# A nanobody against a polyketide cyclase / dehydrase family protein

The target is a protein of the polyketide cyclase / dehydrase and lipid transport family, from the Bacteroidota/Chlorobiota group. Its site spans strands, loops and a helical stretch, mixing hydrophobic and polar side chains.

Target sequence: MTNWEFKHSVYTRAKRKTAWDFLTDMSNQLRMEPGIEDIELDGPFANGTNGRTIAKTHTQEWQLSEVIEGQQFTITGQTPEQELSLSFSWEFEDEGAGTRLTQTIKGSAADISAYQEIFHGMEENAPKQMARLVEELDQPDTI

Starting nanobody: QVQLQESGGGLVQPGGSLRLSCAASGTINSLLVAGWYRQAPGKERELVASIVLELYRDYAESVEGRFTISRDNVKNTLYLQMNSLKPEDTAMYYCRDFTRKSWGQGTQVTVSS

Predicted starting complex, target first:
């Protein structure tokens, strides 16, 4: 087995464009992640653009793909020799007066079983992180 | 192969703090997908914190908000900052590099009044 996938959806009262602008604005991502000093993007928020997450003493490179403005994007990062490739995809769909947000997390590795406990943790924790994201998006005074 | 060595354990009173370290040697780019486990007497080993490529951090519910995992790339070292320690945090703590399938030998944390 070389692939693992997890999918979860949540609802926000935010309009689709508002949710999109929020999640694609790196300053919002930076504010929500303690321990991260900066997030850089080497161009427009578009297919093939490289980015990086900068912690105090190291940097993780990633790349954007599957970008359809207002609808979806994917961020993919890898270990240096691609022992593990991990992607986080977001989809934005109008639902009622708000937005359905869906995150899909995918792992790929020649020895996928080496990461089984990491993946189990993600399955348990990602829904909680997404609920906290919705709490931020649903705030009346959110930017 | 990668050699992992934990340190920083000890005896501390409830409410105290400790910082565990796990130094990797033998191979660069170690601990990029890594975690801290703990095992209390008579219990199974459990994953309490993990870090994945600075793209994802995860914590067991019992330690969330109190423990913070981080990594120093220059020192090739993984850390666990443990705040607001409780007696139930008493355990042997182990680090693991998931990609290299390596374990440290462990460091004892004892929280008692």

Everything said here about structure and binding comes from computational prediction, with nothing measured. Residues are numbered sequentially along each chain, without an antibody numbering scheme. Each mutant makes one swap in the parent, meaning the best design so far.

## CDR1 and CDR2 against the helical stretch

The first swap is valine 33 to histidine, in the binder's CDR1. The valine nestles against target Leu84, Tyr115 and Ile118. The predicted verdict is strongly destabilizing for binding. Histidine keeps Leu84 and Tyr115 but loses Ile118, and binder Asn29 and Leu32 leave target Pro80. A larger, polar ring probably fits this hydrophobic patch badly and displaces the loop.

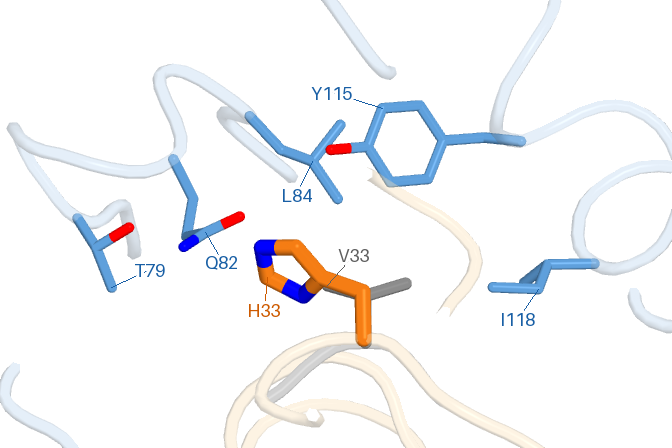
Valine 33 to histidine near target Leu84, Tyr115 and Ile118, with the old side chain gray, the new one orange and target residues blue. Only one of the repeated predictions is pictured each time, with dashes for its possible hydrogen bonds; the description keeps to bonds found in a majority of the models.

Aspartate 58 to asparagine alters a CDR2 residue that lies against target Gly121 and hydrogen-bonds to Asn125. This mutant is predicted to match the parent. The amide preserves both interactions, suggesting that the negative charge is dispensable.

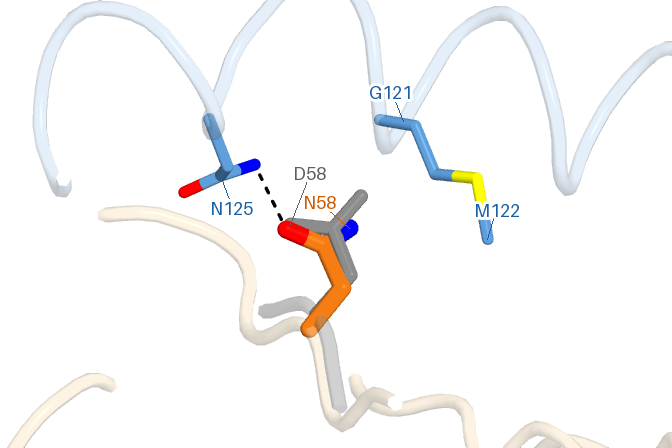
Aspartate 58 to asparagine beside target Gly121, Met122 and Asn125.

Serine 50 to asparagine enlarges a CDR2 side chain that only grazes target Ile118. The modelled association is about as strong as the parent's. Asparagine settles against Ile118, while binder Tyr37 and Leu47 lose target Glu117, so gain and loss may cancel.

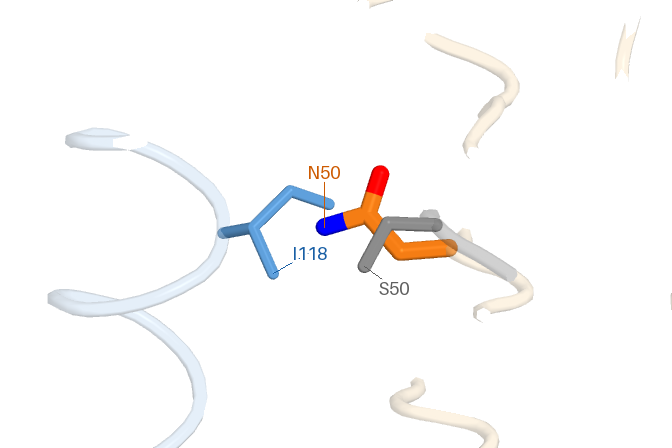
Serine 50 to asparagine beside target Ile118.

## The middle of CDR2

Glutamate 54 to aspartate shortens a side chain resting on target His58 and Gln60. The swap is computed to be neutral for binding. Aspartate gives up Gln60 but hydrogen-bonds to His58, apparently an even exchange.

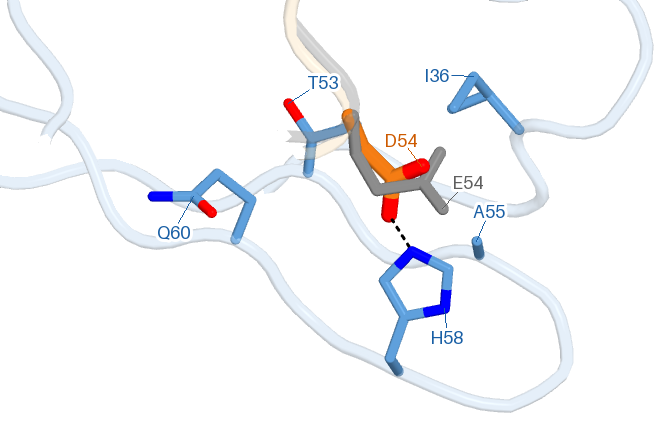
Glutamate 54 to aspartate near target His58 and Gln60.

Tyrosine 56 to aspartate removes a ring that contacts target Phe88 and Met122. The mutant performs about as well as the parent in predicted binding. Aspartate retains only Met122, although binder Arg57 and Asp58 pick up target Gly35 and Met122, respectively. Either the neighbors compensate or the tyrosine contributes little.

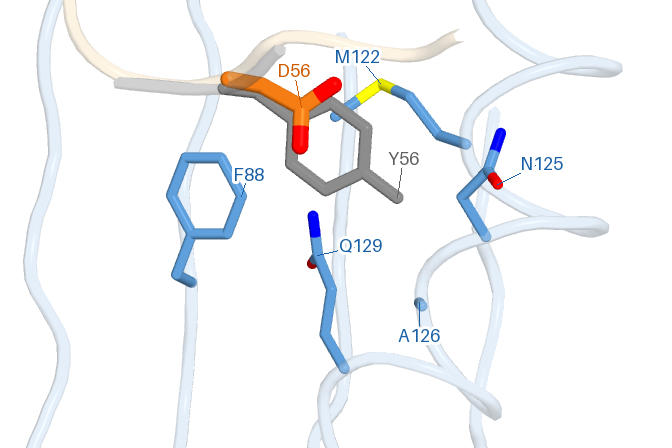
Tyrosine 56 to aspartate near target Phe88 and Met122.

Leucine 53 to proline replaces a side chain lying across target Gln60, Gln78 and Thr79. Predicted binding is weaker than in the parent. Proline scarcely reaches Gln60 and Thr79, while binder Leu55 loses target Phe88 and binder Val33 loses target Ile118. Its constrained backbone may distort the loop.

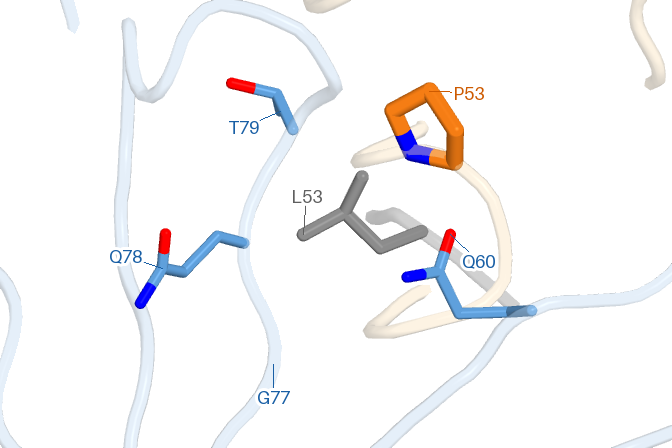
Leucine 53 to proline near target Gln60, Gln78 and Thr79.

Tyrosine 56 to tryptophan returns to the ring beside target Phe88 and Met122. The swap is predicted to stabilize binding, and this mutant becomes the parent. The indole keeps those partners and extends to Ile105, Asn125, Ala126 and Gln129. Its broader face probably fills space between strand and helix that tyrosine leaves open.

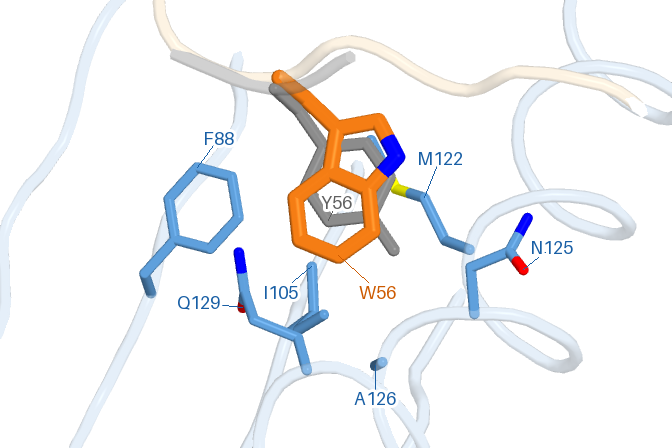
Tyrosine 56 to tryptophan among target Phe88, Ile105, Met122, Asn125, Ala126 and Gln129.

## Hydrophobic contacts across the three loops

Leucine 32 to tyrosine changes a CDR1 residue touching target Pro80. Predicted binding matches that of the new parent. Tyrosine adds target His58, but binder Val33 loses target Leu84 and binder Arg96 loses its salt bridge to target Glu117, perhaps offsetting the gain.

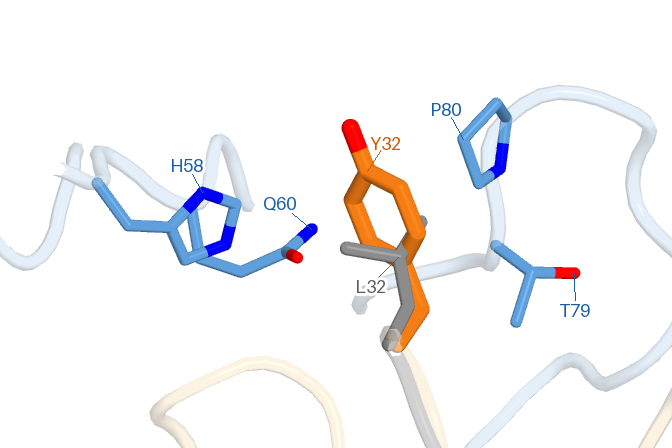
Leucine 32 to tyrosine near target His58 and Pro80.

Leucine 55 to phenylalanine enlarges a CDR2 residue set against target Gln60 and Phe88. The modelled complex holds about as firmly as the parent's. The ring also reaches Trp62 and Gly77, yet the same binder Val33 and Arg96 contacts disappear. The extra bulk seems to fit only with adjustments elsewhere.

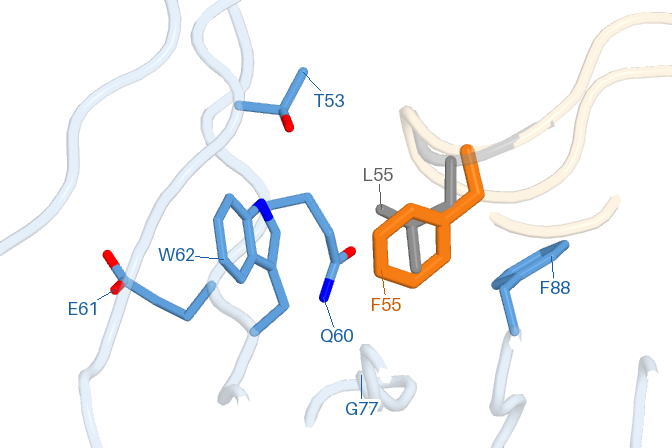
Leucine 55 to phenylalanine near target Gln60, Trp62, Gly77 and Phe88.

Phenylalanine 98 to arginine, in CDR3, replaces a ring seated on target Tyr115 and Ile118. The computed effect is a large destabilization of binding. Arginine forms a salt bridge with Glu83 and a hydrogen bond with Tyr115, but leaves Ile118. Binder Val52 also loses that isoleucine, and binder Thr99 loses target Glu83 and Tyr115. The new polar bonds probably cannot repay the lost hydrophobic cover.

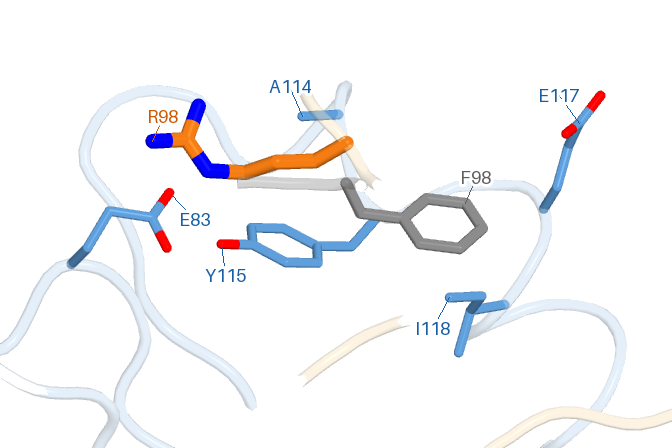
Phenylalanine 98 to arginine near target Glu83, Ala114, Tyr115 and Ile118.

## CDR2 between the strands and the helix

Tyrosine 59 to arginine changes a residue that merely brushes target Asn125. This mutant is expected to bind about as well as the parent. Arginine pairs with target Glu33, while binder Trp56 loses target Ile105. A salt bridge at the rim may gain little because water competes for both charges.

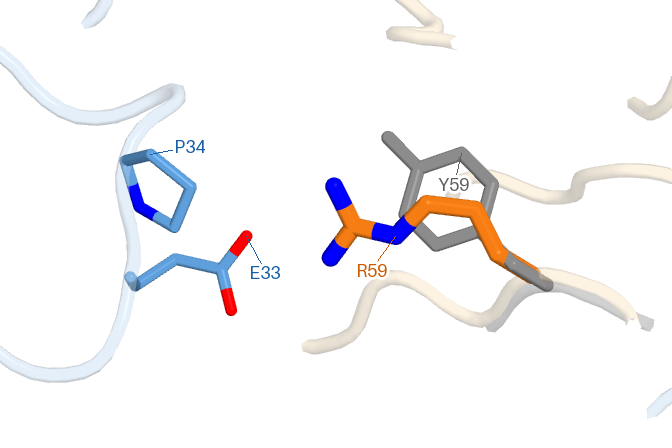
Tyrosine 59 to arginine near target Glu33 and Pro34.

Tryptophan 56 to glutamate removes the indole spanning target Phe88, Ile105, Met122, Asn125, Ala126 and Gln129. The predicted hold on the target is weaker than the parent's. Glutamate touches only Met122. Since aspartate here matches tyrosine, the likely cause is the loss of tryptophan's broad packing more than the added charge.

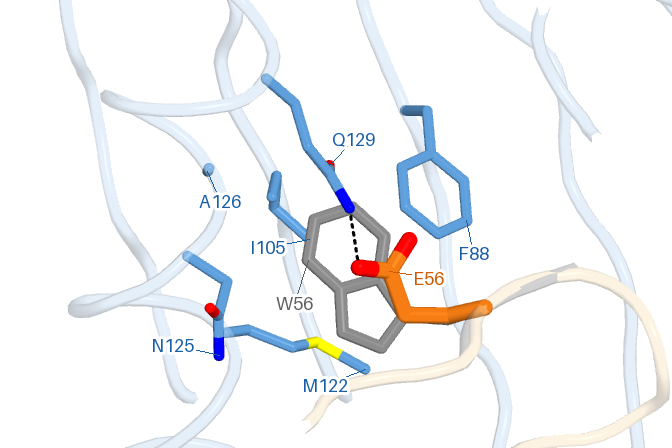
Tryptophan 56 to glutamate near target Phe88, Ile105, Met122 and Ala126.

Leucine 53 to isoleucine moves the branch point of the side chain on target Gln60, Gln78 and Thr79. The prediction is neutral for binding. Isoleucine keeps the same partners, so exact shape seems to matter little.

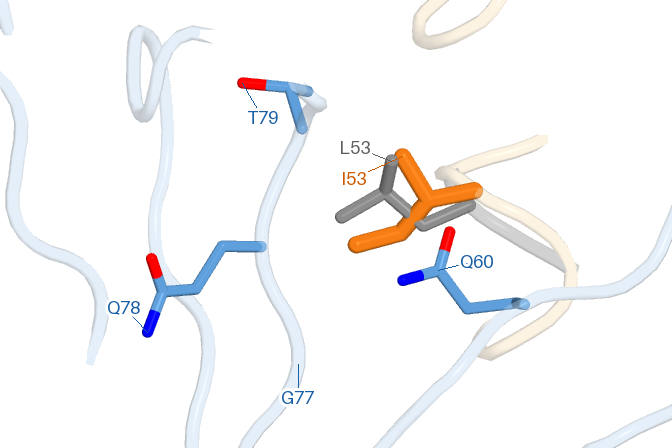
Leucine 53 to isoleucine near target Gln60, Gln78 and Thr79.

Glutamate 54 to leucine takes the charge off a residue that now touches target Ala55, His58 and Gln60. The mutant outperforms the parent in predicted binding and succeeds it, carrying Trp56 forward. Leucine adds target Ile36, Thr53 and Thr59, and binder Arg57 gains a hydrogen bond to the backbone of target Pro34, though binder Trp56 loses target Ile105. A nonpolar side chain can probably settle here without the cost of stripping water from either acid.

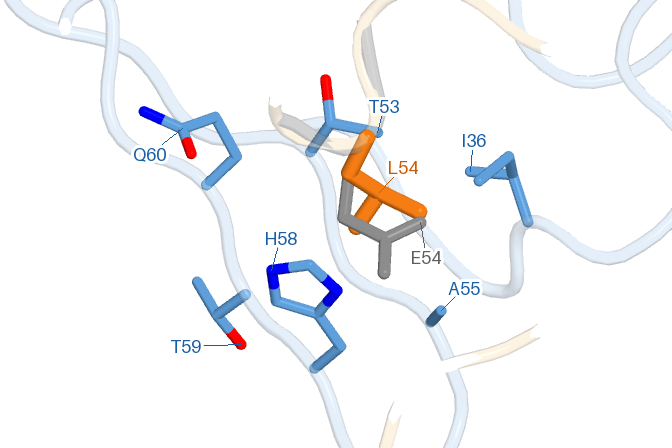
Glutamate 54 to leucine among target Ile36, Thr53, Ala55, His58, Thr59 and Gln60.

## The target's loops at the rim

Leucine 53 to threonine puts a small polar residue where leucine meets target Gln60, Gln78 and Thr79. Modelled binding is as strong as in the new parent. Threonine hydrogen-bonds to Gln60 and keeps Thr79. Binder Val52 loses target Ile118 and Met122 while binder Leu55 gains target Gly77 and Leu86, suggesting an evenly balanced repacking.

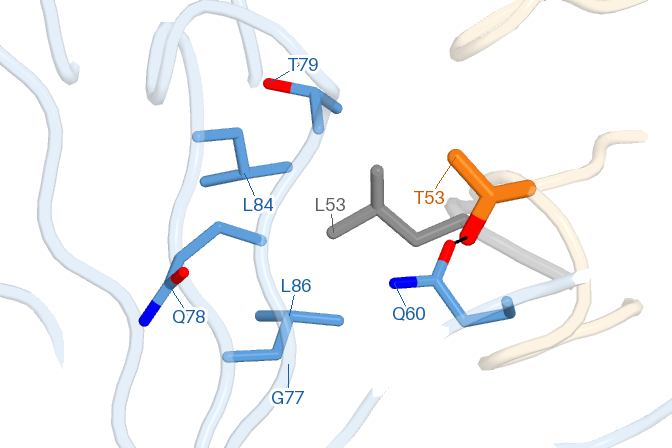
Leucine 53 to threonine near target Gln60, Gln78 and Thr79.

Arginine 100 to lysine alters a CDR3 residue that now forms a salt bridge with target Glu83. The swap is predicted to leave binding essentially unchanged. Lysine keeps the bridge, so either cation appears to serve.

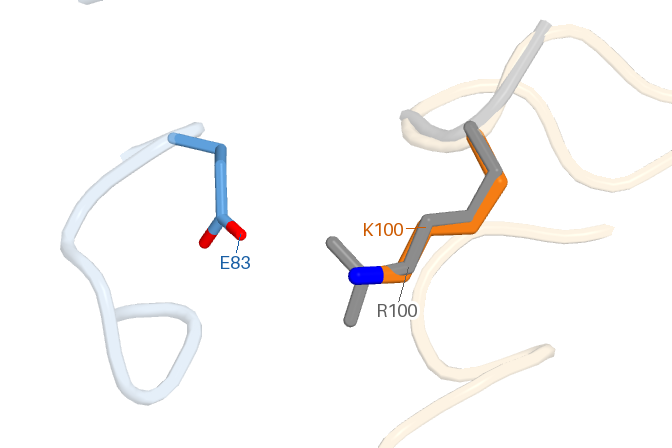
Arginine 100 to lysine beside target Glu83.

Leucine 53 to tyrosine brings a ring to the position facing target Gln60, Gln78 and Thr79. The mutant equals the parent in computed binding. Tyrosine keeps Gln60 and trades the others for His58 and Pro80. This position seems open enough for varied side chains, which supports a backbone explanation for the proline result.

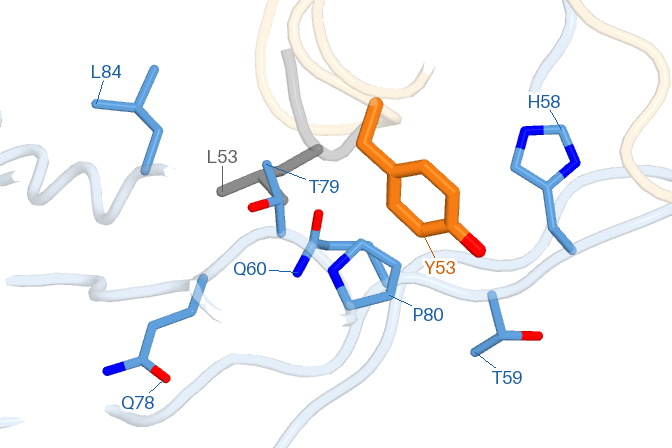
Leucine 53 to tyrosine near target His58, Gln60 and Pro80.

Arginine 57 to glycine deletes a CDR2 side chain that pairs with target Glu33, hydrogen-bonds to the Pro34 backbone and leans on Ile36. Predicted binding is weaker than in the parent. Glycine makes no lasting contact, and binder Arg71 loses target Thr57 and His58. Both the missing interactions and a more flexible loop may contribute.

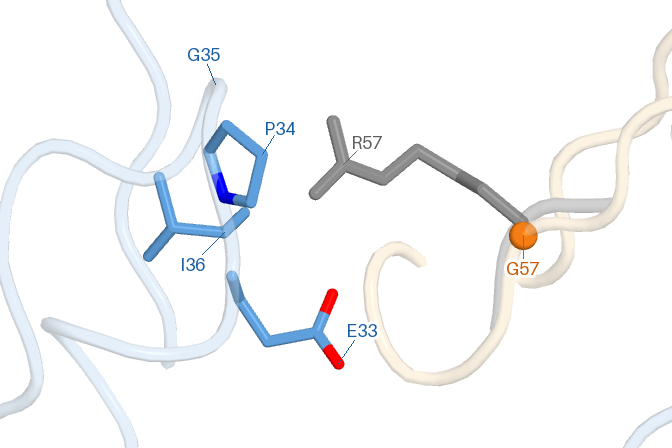
Arginine 57 to glycine near target Glu33, Pro34, Gly35 and Ile36.

## The interface as a whole

The best design combines tyrosine 56 to tryptophan with glutamate 54 to leucine. It is predicted to bind far better than the starting nanobody, and its interface is modelled with confidence.

Final nanobody: QVQLQESGGGLVQPGGSLRLSCAASGTINSLLVAGWYRQAPGKERELVASIVLLLWRDYAESVEGRFTISRDNVKNTLYLQMNSLKPEDTAMYYCRDFTRKSWGQGTQVTVSS

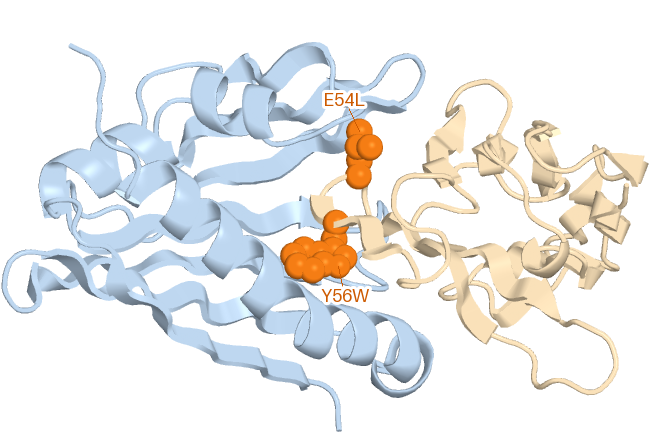
The final complex, with the target pale blue, the binder pale orange and the side chains that differ from the start as orange spheres.

The predictions favor close nonpolar packing from CDR2: a leucine at binder position 54 against target Ile36 and the region from Thr53 to Gln60, and a broad tryptophan at 56 between target Phe88 and the helix bearing Met122. They also favor keeping binder Val33 and Phe98 over target Tyr115 and Ile118, and binder Arg57 against the loop from target Glu33 to Ile36.

Elsewhere the models allow latitude. Binder position 53 accepts aliphatic, small polar or aromatic residues, 32 and 55 accept rings, 58 takes an acid or an amide, and 100 takes either arginine or lysine. The predictions argue against histidine at 33, arginine at 98, proline at 53, glycine at 57 and trading the tryptophan at 56 for an acid. None of the swapped residues that forms a new hydrogen bond or salt bridge improves predicted binding, whereas both gains come from side chains that fit more of the target's surface.